# A nanobody against a universal stress protein, one side chain at a time

The starting design was a 124-residue nanobody, placed against a universal stress protein from Deltaproteobacteria bacterium HGW-Deltaproteobacteria-2 so that all three CDRs and part of the framework made contact. All structures and binding effects here came from computation, not measurement.

Target sequence: MFAPKNILVPTDFSKYADAALKIAVDMAVTYDANIYLLHAVDNTISRKSLDYGIRYEEIKQIEENSISSSAERLKKQAAAIIKSDKVKVVFDTKLGDPSEIILKEQKAKKVDLIVIASHGKSGIVRYLMGSVATKVAKSAKCPVMVVKI

Starting nanobody: QVQLQESGGGLVQTGGSLRLSCKASGRTDGIVLVAWSRQAPGKQREFVASINLVDDFIYYSGSVKGRFTVSRDNAKETVYLQMNDLKPEDSAVYYCAALSYEEEDDDPELKSYWGRGTQVTVSS

The predicted pose of the binder on its target:
């Protein structure tokens, strides 16, 4: 019988990620599962900033500040969406490529279900976020639920 | 495919203020970062400030922190640089740059676009 105990929910703070989290919360209540709420800070953007005259040492500071800012946003997202005190949430923010971070976290936390949105935040989002969800679905070692809205 | 147009430069006295604008046009929905850089004659280009449009994080170089403020108006597709308490060492050509996704397929690339620059001159 499928009864997930560790549910990974990647988020980019979009309304699509909110929808995925809401479904994961319902499952977590049903199965008495933990939610791992994860944001991957894509460092490709900050590294390209070297082209604008940012010094290499400042890149490290920018990445640290992005991690801290994202950690605060994770807590705010959870507070707005998770209303049940029965759900245990573990927050994490990682620096790197989103699909690689998600797959590494799946192994590290012994995740037995990934719940991920089909869309993301950026302007041409439908094509781009389809590739993250697709890569995760192809390579994950557990069931993957792709949430559409 | 993204075009950037700076405006708002000019001559001001020490202690004065200017507001620079960077208006984006073309395919702007893929823009993920806007940065301001400056270059004085005979010097290397220097980073001034940036706004990451994905996580709304704003970063300032140490030389301008506390004096300059970045803001945006999404309806006008414009990023602003408010420059207060200007000093002669702030004199430079100021450039805006945008980092944008260009491809609509499965493997999009990030590309940089640059404006032509606007001169800021701070007199003693």
């Amino acid at each position: 019988m499928f009864a997930p105990k560790n549910i990974l929910v990647p988020t980019d703070f979009s309304k699509y990620a909110d929808a995925a989290l809401k479904i994961a919360v319902d499952m977590a209540v049903t199965y008495d599962a933990n939610i791992y709420l994860l944001h991957a800070v894509d460092n490709t953007i900050s590294r390209k900033s070297l082209d604008y005259g940012i010094r290499y040492e400042e890149i490290k500071q920018i990445e640290e500040n992005s991690i801290s800012s994202s950690a605060e946003r994770l807590k705010k997202q959870a507070a707005a969406i998770i209303k049940s005190d029965k759900v245990k949430v573990v927050f994490d923010t990682k620096l790197g490529d989103p699909s690689e971070i998600i797959l590494k976290e799946q192994k590290a936390k012994k995740v037995d279900l990934i719940v991920i949105a089909s869309h993301g935040k950026s302007g041409i989002v439908r094509y781009l976020m389809g590739s993250v969800a697709t890569k995760v679905a192809k390579s994950a070692k557990c069931p993957v639920m792709v949430v559409k809205i | 495919q993204v075009q950037l147009q700076e405006s708002g430069g000019g001559l001001v006295q020490t202690g004065g203020s200017l507001r620079l604008s960077c208006k984006a046009s073309g395919r702007t929905d893929g823009i993920v970062l806007v940065a301001w850089s400056r270059q004085a004659p005979g010097k290397q280009r220097e980073f001034v400030a940036s706004i990451n449009l994905v996580d709304d994080f704003i970063y300032y170089s140490g030389s301008v922190k506390g004096r300059f403020t970045v803001s945006r108006d999404n309806a006008k597709e414009t990023v602003y640089l408010q420059m207060n308490d200007l000093k002669p060492e702030d004199s430079a050509v100021y450039y805006c740059a945008a980092l944008s996704y260009e491809e609509e397929d499965d493997d999009p690339e990030l590309k940089s676009y640059w404006g032509r620059g606007t001169q800021v001159t701070v007199s003693s």

Residues are numbered sequentially along each chain, not by an antibody scheme. The binder's Leu33, Ala35, Ser37, Ala97, Ser112 and Trp114 gathered around target Tyr52, while its Val32, Leu33 and Leu99 covered target Ile45. In CDR2, Phe57 and Tyr59 lay along the target helix bearing Glu58, Ile62 and Asn65. Each step made one change to the baseline, the best design up to that point.

## Asp55 to Glu

Binder Asp55, in CDR2, only grazed target Ser66, Ser69 and Arg73. Against the target, Glu made for a better predicted binder and became the baseline. It hydrogen-bonded to target His39, packed against Val41 and made a backbone hydrogen bond to Arg73. It probably helped by engaging a largely polar patch that Asp had left unused.

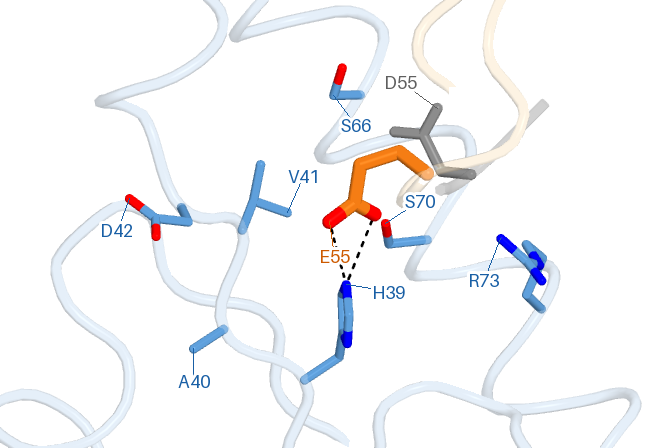
Asp55 to Glu near target His39, Val41 and Arg73, with the old side chain gray, the new one orange and target residues blue. Here and below, any dashes link polar atoms that lie close in one sampled model; some don't hold up in repeat predictions, and the text doesn't count them.

## Asp106 to Gly

Binder Asp106, in CDR3, had no persistent contact with the target. Essentially no effect on affinity was expected from Gly, and Asp stayed. Gly made no lasting contact either, though the pose shifted: binder Tyr101 gained a hydrogen bond to target Asp42, and binder Val54 lost one to Lys121. These rearrangements may have offset each other.

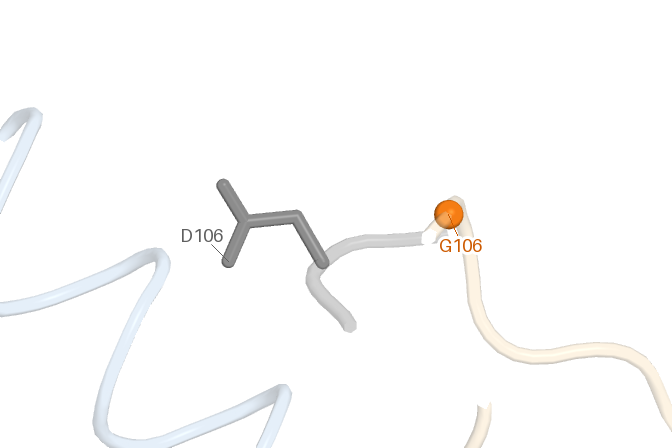
Asp106 to Gly, with the old binder superposed on the new pose and no target residue close enough to draw.

## Ser50 to Gln

Binder Ser50, in CDR2, did not reliably touch the target. Changing it to Gln raised predicted affinity, and Gln50 joined Glu55 in the baseline. The new side chain hydrogen-bonded to target Ser49 and packed against Ile54, which binder Tyr59 now also touched, although binder Asp29 lost its hold on target Gly123 and Ile124. Gln likely bridged a gap that Ser was too short to cross.

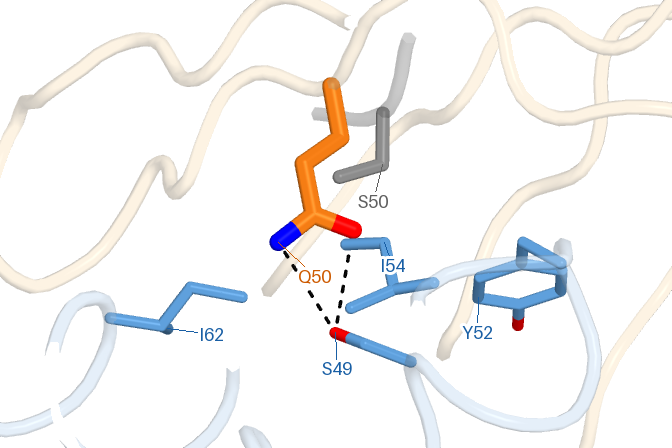
Ser50 to Gln, with target Ser49, Tyr52, Ile54 and Ile62.

## Ala35 to Tyr

Binder Ala35, in CDR1, sat against target Tyr52. Swapping in Tyr left a far weaker binder in the prediction, so Ala was retained. The new ring still touched target Tyr52, but binder Leu33 and Phe47 no longer did, and Phe47 also left target Gly53. Ala's small size probably made room for the target's ring, and a second ring crowded the pocket.

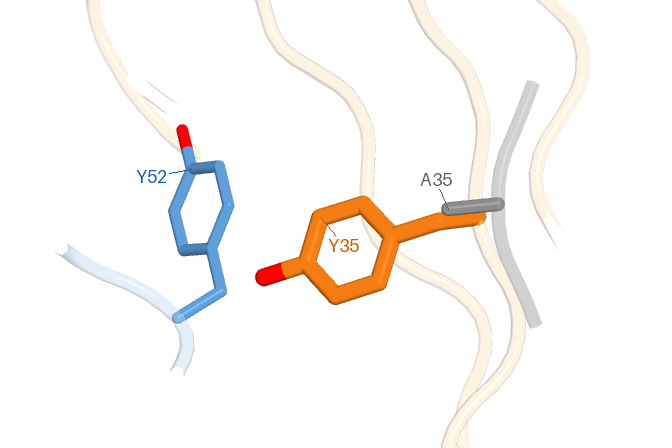
Ala35 to Tyr beside target Tyr52.

## Ser112 to Arg

Binder Ser112, in CDR3, both touched and hydrogen-bonded to target Tyr52. Arg made for a much worse modelled binder and was dropped. It formed a salt bridge with target Asp51 and still packed against Tyr52, but the hydrogen bond was gone, and binder Leu99 came off target Ile45. An exposed ion pair apparently could not pay for disturbing the snug fit around Tyr52.

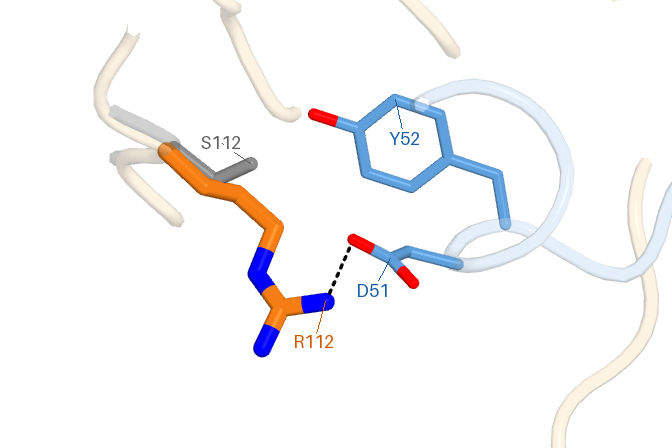
Ser112 to Arg near target Asp51 and Tyr52, with the old binder superposed on the new pose.

## Val54 to Ala

In this baseline, binder Val54 in CDR2 made a backbone hydrogen bond to target Arg73. The predicted effect of Ala on affinity was detrimental, and Val stayed. Ala only brushed target Ile45, Arg73, Lys121 and Arg126, and the hydrogen bond disappeared. Since Ala offers the same backbone atoms, the branched side chain may have been holding the loop in position.

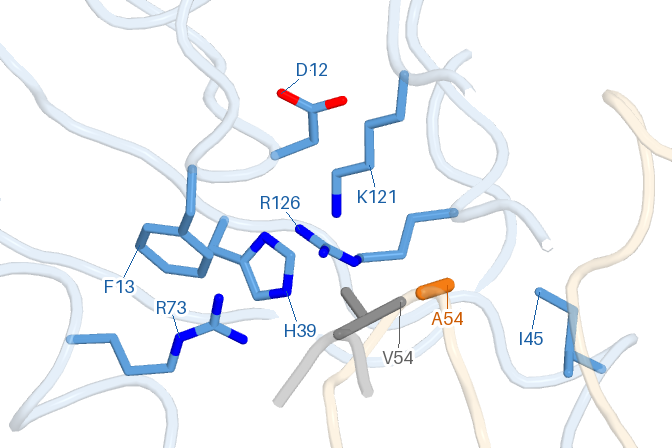
Val54 to Ala, with target residues including Ile45, Arg73, Lys121 and Arg126.

## Phe57 to Gly

Binder Phe57, in CDR2, lay across target Ile62, Asn65 and Ser66. Changing it to Gly lowered computed affinity, so the baseline kept Phe. Gly had no lasting contact with the target. The likely cost was the loss of a broad ring covering the helix surface, perhaps along with a floppier backbone.

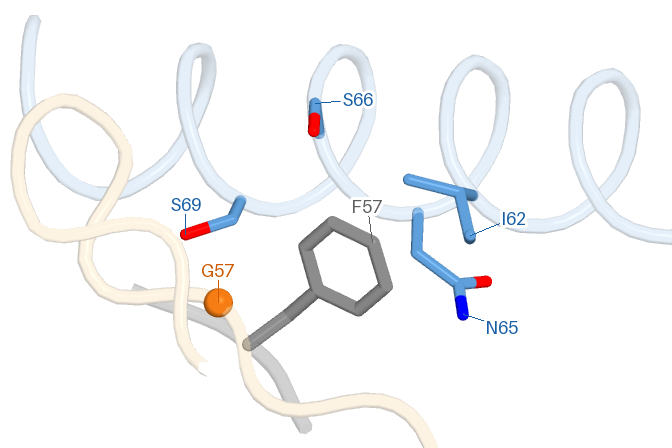
Phe57 to Gly, with target Ile62, Asn65, Ser66 and Ser69.

## Glu55 to Asn

Binder Glu55 hydrogen-bonded to target His39 and packed against His39, Val41 and Ser66. Swapping in Asn left a roughly equal predicted binder, and Glu remained. Asn turned to the helix, hydrogen-bonding to target Ser66 and Ser70 and touching Ser69; elsewhere, binder Asp107 gained a salt bridge to target Lys135. Asn is neutral and no longer than Asp, so finding polar partners seemed to matter more here than charge or length.

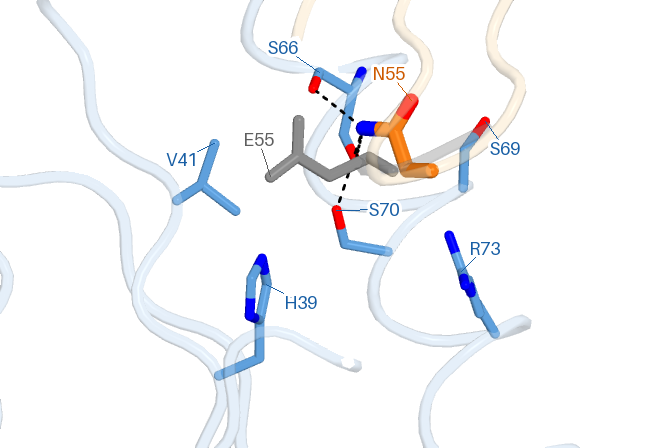
Glu55 to Asn, with target residues including His39, Ser66, Ser69 and Ser70.

## Tyr101 to Val

Binder Tyr101, in CDR3, hydrogen-bonded to target Asp42 and rested against Arg126 and Tyr127. Val made for a worse binder in the model and was not kept. Of those partners it retained only Tyr127. A short aliphatic side chain presumably could not span this mixed polar and aromatic surface as Tyr had.

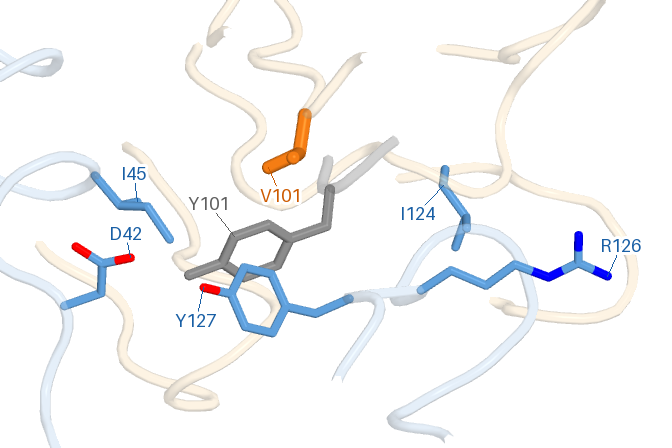
Tyr101 to Val, with target residues including Asp42, Arg126 and Tyr127.

## Glu55 to His

Binder Glu55, still bonded to target His39 and touching Val41 and Ser66, was next changed to His. Little or no effect on affinity was predicted, and Glu held its place. The imidazole hydrogen-bonded to target Ser66 and packed against Ser66 and Ser69, and the salt bridge between binder Asp107 and target Lys135 appeared again. This patch seemed to accept several ways of making a hydrogen bond.

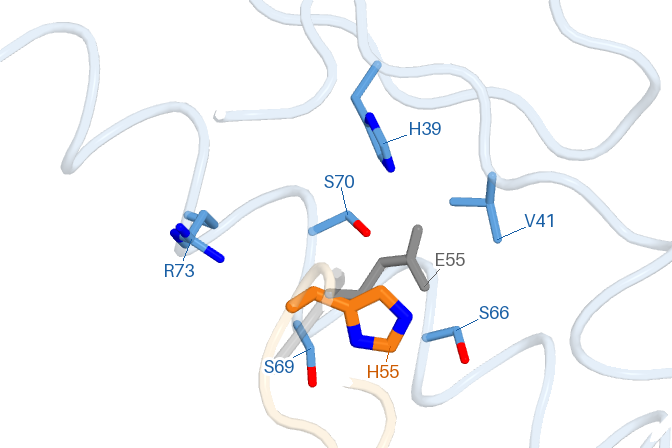
Glu55 to His, with target residues including His39, Ser66 and Ser69.

## Leu53 to Trp

Binder Leu53, in CDR2, met the target through a backbone hydrogen bond to Arg73. Changing it to Trp reduced predicted affinity, so Leu stayed. The backbone bond moved to target Lys121, binder Gln50 and Tyr59 both left target Ile54, and Tyr59 lost its hydrogen bond to Glu58. Leu's size may have suited the shape of CDR2, with the indole displacing its neighbours.

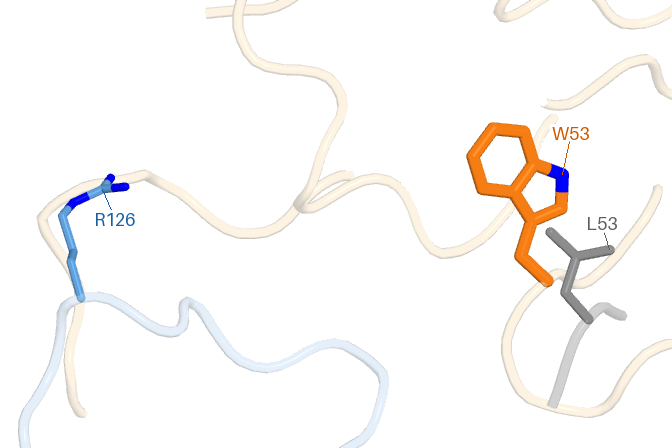
Leu53 to Trp near target Arg126.

## Val32 to Met

Binder Val32, in CDR1, packed against target Ile45. Swapping in Met left a weaker binder by prediction, and it was set aside. Met touched the same residue and nothing else changed noticeably, so the contacts did not explain the result. A flexible, unbranched chain may simply have fitted less well.

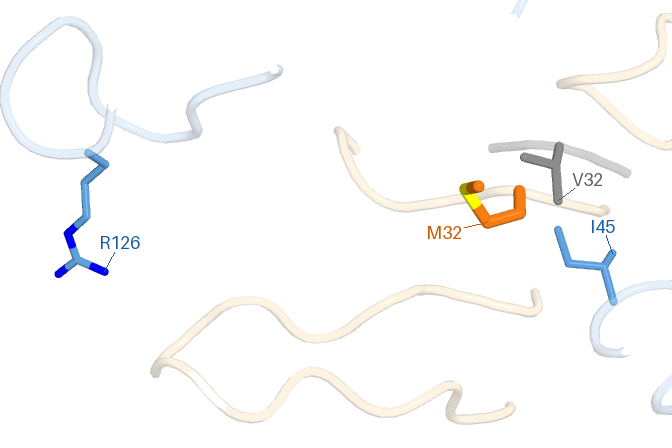
Val32 to Met, with target Ile45 and Arg126.

## Ile31 to Leu

Binder Ile31, in CDR1, made only glancing contact with target Arg126. Leu made for an essentially unchanged predicted binder, and Ile was retained. Leu had no regular target partner, though binder Glu55 picked up a hydrogen bond to target Ser66. Exchanging similar side chains at the rim probably put little at stake.

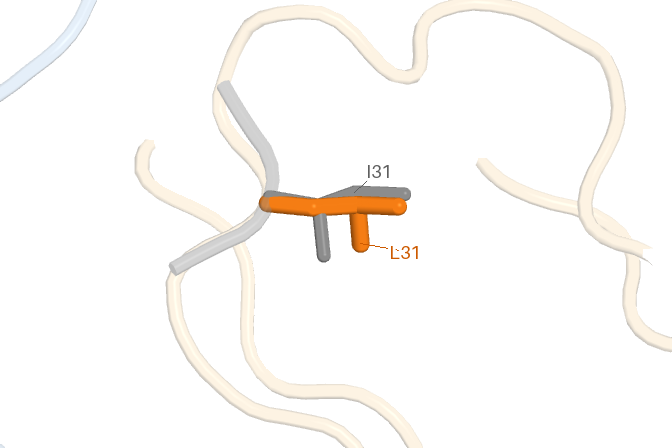
Ile31 to Leu, with no target residue close enough to draw.

## Ala98 to Ile

Binder Ala98, in CDR3, was just within reach of target Tyr52. The computed effect of Ile on affinity was unfavorable, so Ala remained. Ile came no more firmly into contact, and binder Tyr59 lost its packing against target Ile54. The contacts offered little explanation, though extra bulk might have strained the base of the loop.

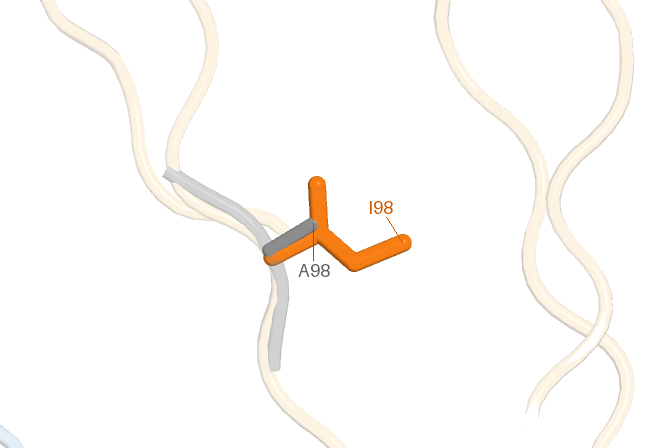
Ala98 to Ile, with the old binder superposed on the new pose and no target residue close enough to draw.

## Leu53 to Gly

Binder Leu53, with its backbone bond to target Arg73, was this time changed to Gly. Predicted affinity fell sharply, and Leu again stayed. As with Trp, the bond switched to target Lys121. CDR1 gained contacts with target Val125 and Arg126, while binder Tyr101 lost Asp42 and Tyr127. Together, the two variants suggested that a medium-sized side chain here supported the arrangement of the binding loops.

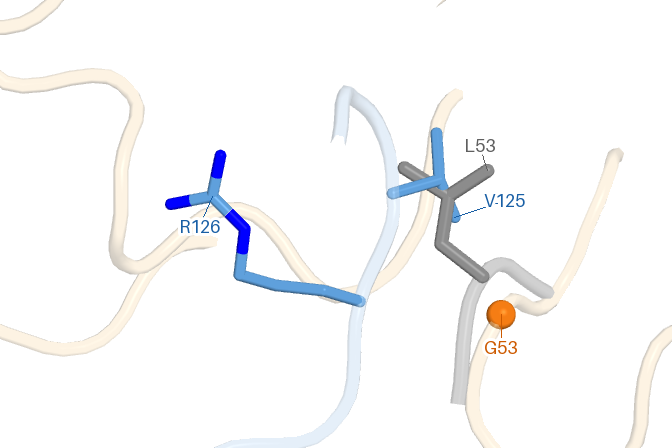
Leu53 to Gly near target Val125 and Arg126, with the old binder superposed on the new pose.

## Pro108 to Asn

Binder Pro108, in CDR3, rested against target Ser131. Swapping in Asn left a stronger predicted binder, which became the baseline. Asn hydrogen-bonded to Ser131, and binder Glu55 gained a bond to target Ser66, although binder Tyr101 lost its bond to Asp42. An amide probably suited the serine better than a proline ring, which cannot donate a hydrogen bond.

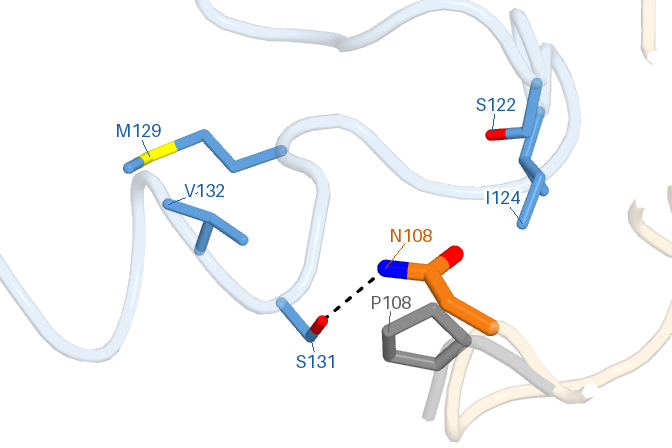
Pro108 to Asn, with target residues including Ser122, Ser131 and Val132.

## Leu99 to Arg

Binder Leu99, in CDR3, packed against target Ile45 and Lys48. Arg made for a poorer predicted binder and was not carried forward. It hydrogen-bonded to the backbone of target Lys48 and touched Lys48 and Tyr52, but left Ile45. Hydrogen bonds from binder Ser37, Gln50 and Glu55 to target Tyr52, Ser49 and Ser66, respectively, were also lost. A long cation likely fitted poorly on a hydrophobic spot beside a lysine.

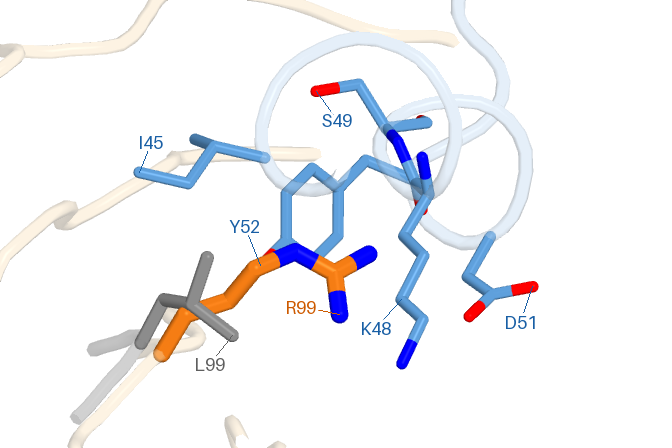
Leu99 to Arg, with target residues including Ile45, Lys48 and Tyr52.

## Val32 to Ile

Binder Val32, still against target Ile45, was changed to Ile. No appreciable effect on affinity was expected, and Val stayed. Ile kept the contact, while binder Leu110 came away from target Thr44 and Ile45. Set beside Met, this hinted that the position preferred a beta-branched side chain and gained nothing from extra length.

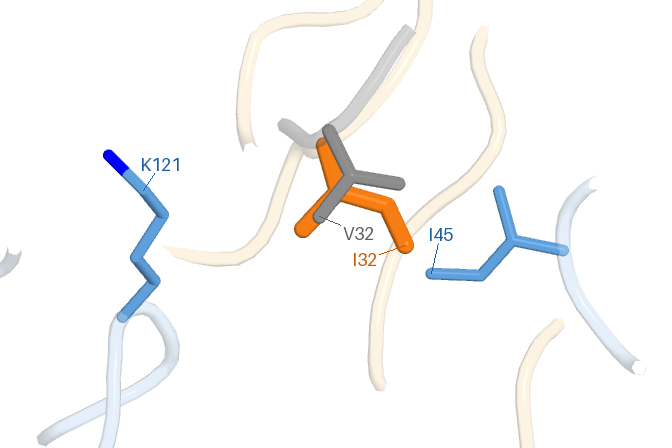
Val32 to Ile, with target Ile45 and Lys121.

## The resulting design

The best design carried Ser50 to Gln, Asp55 to Glu and Pro108 to Asn. It was predicted to bind far better than the start, with a confidently modelled interface.

Final nanobody: QVQLQESGGGLVQTGGSLRLSCKASGRTDGIVLVAWSRQAPGKQREFVAQINLVEDFIYYSGSVKGRFTVSRDNAKETVYLQMNDLKPEDSAVYYCAALSYEEEDDDNELKSYWGRGTQVTVSS

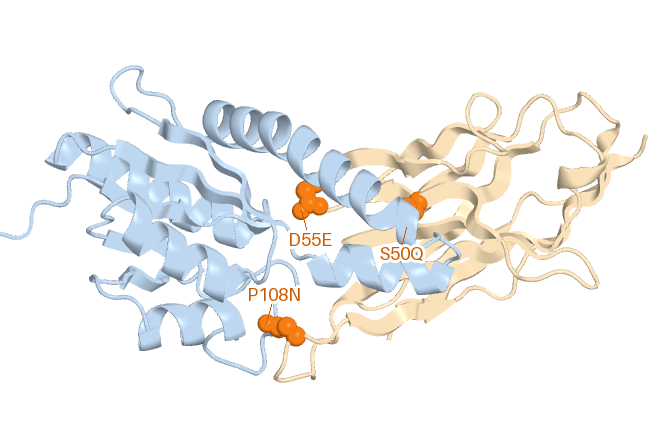
The final complex, with the target pale blue, the binder pale orange and the side chains that differ from the start as orange spheres.

## What this target wants

The predictions favored a close-fitting pocket for target Tyr52, lined by binder Leu33, Ala35, Phe47, Ala97 and Trp114, with hydrogen bonds from Ser37 and Ser112. They favored small residues at binder positions 35, 98 and 112, and aliphatic cover for target Ile45: Val or Ile at 32 and Leu at 99. Aromatic rings at 57 and 101, and Leu53 and Val54 in CDR2, were preferred to every replacement tried.

The predicted gains came from polar side chains finding hydrogen-bond partners around that core: binder Gln50 with target Ser49, Asn108 with Ser131, and Glu55 with His39 and Ser66, where Asn or His did about as well. The models argued against crowding target Tyr52, putting Arg at binder positions 99 or 112, or stripping side chains from CDR2. A new contact was no bargain when it unsettled those already in place.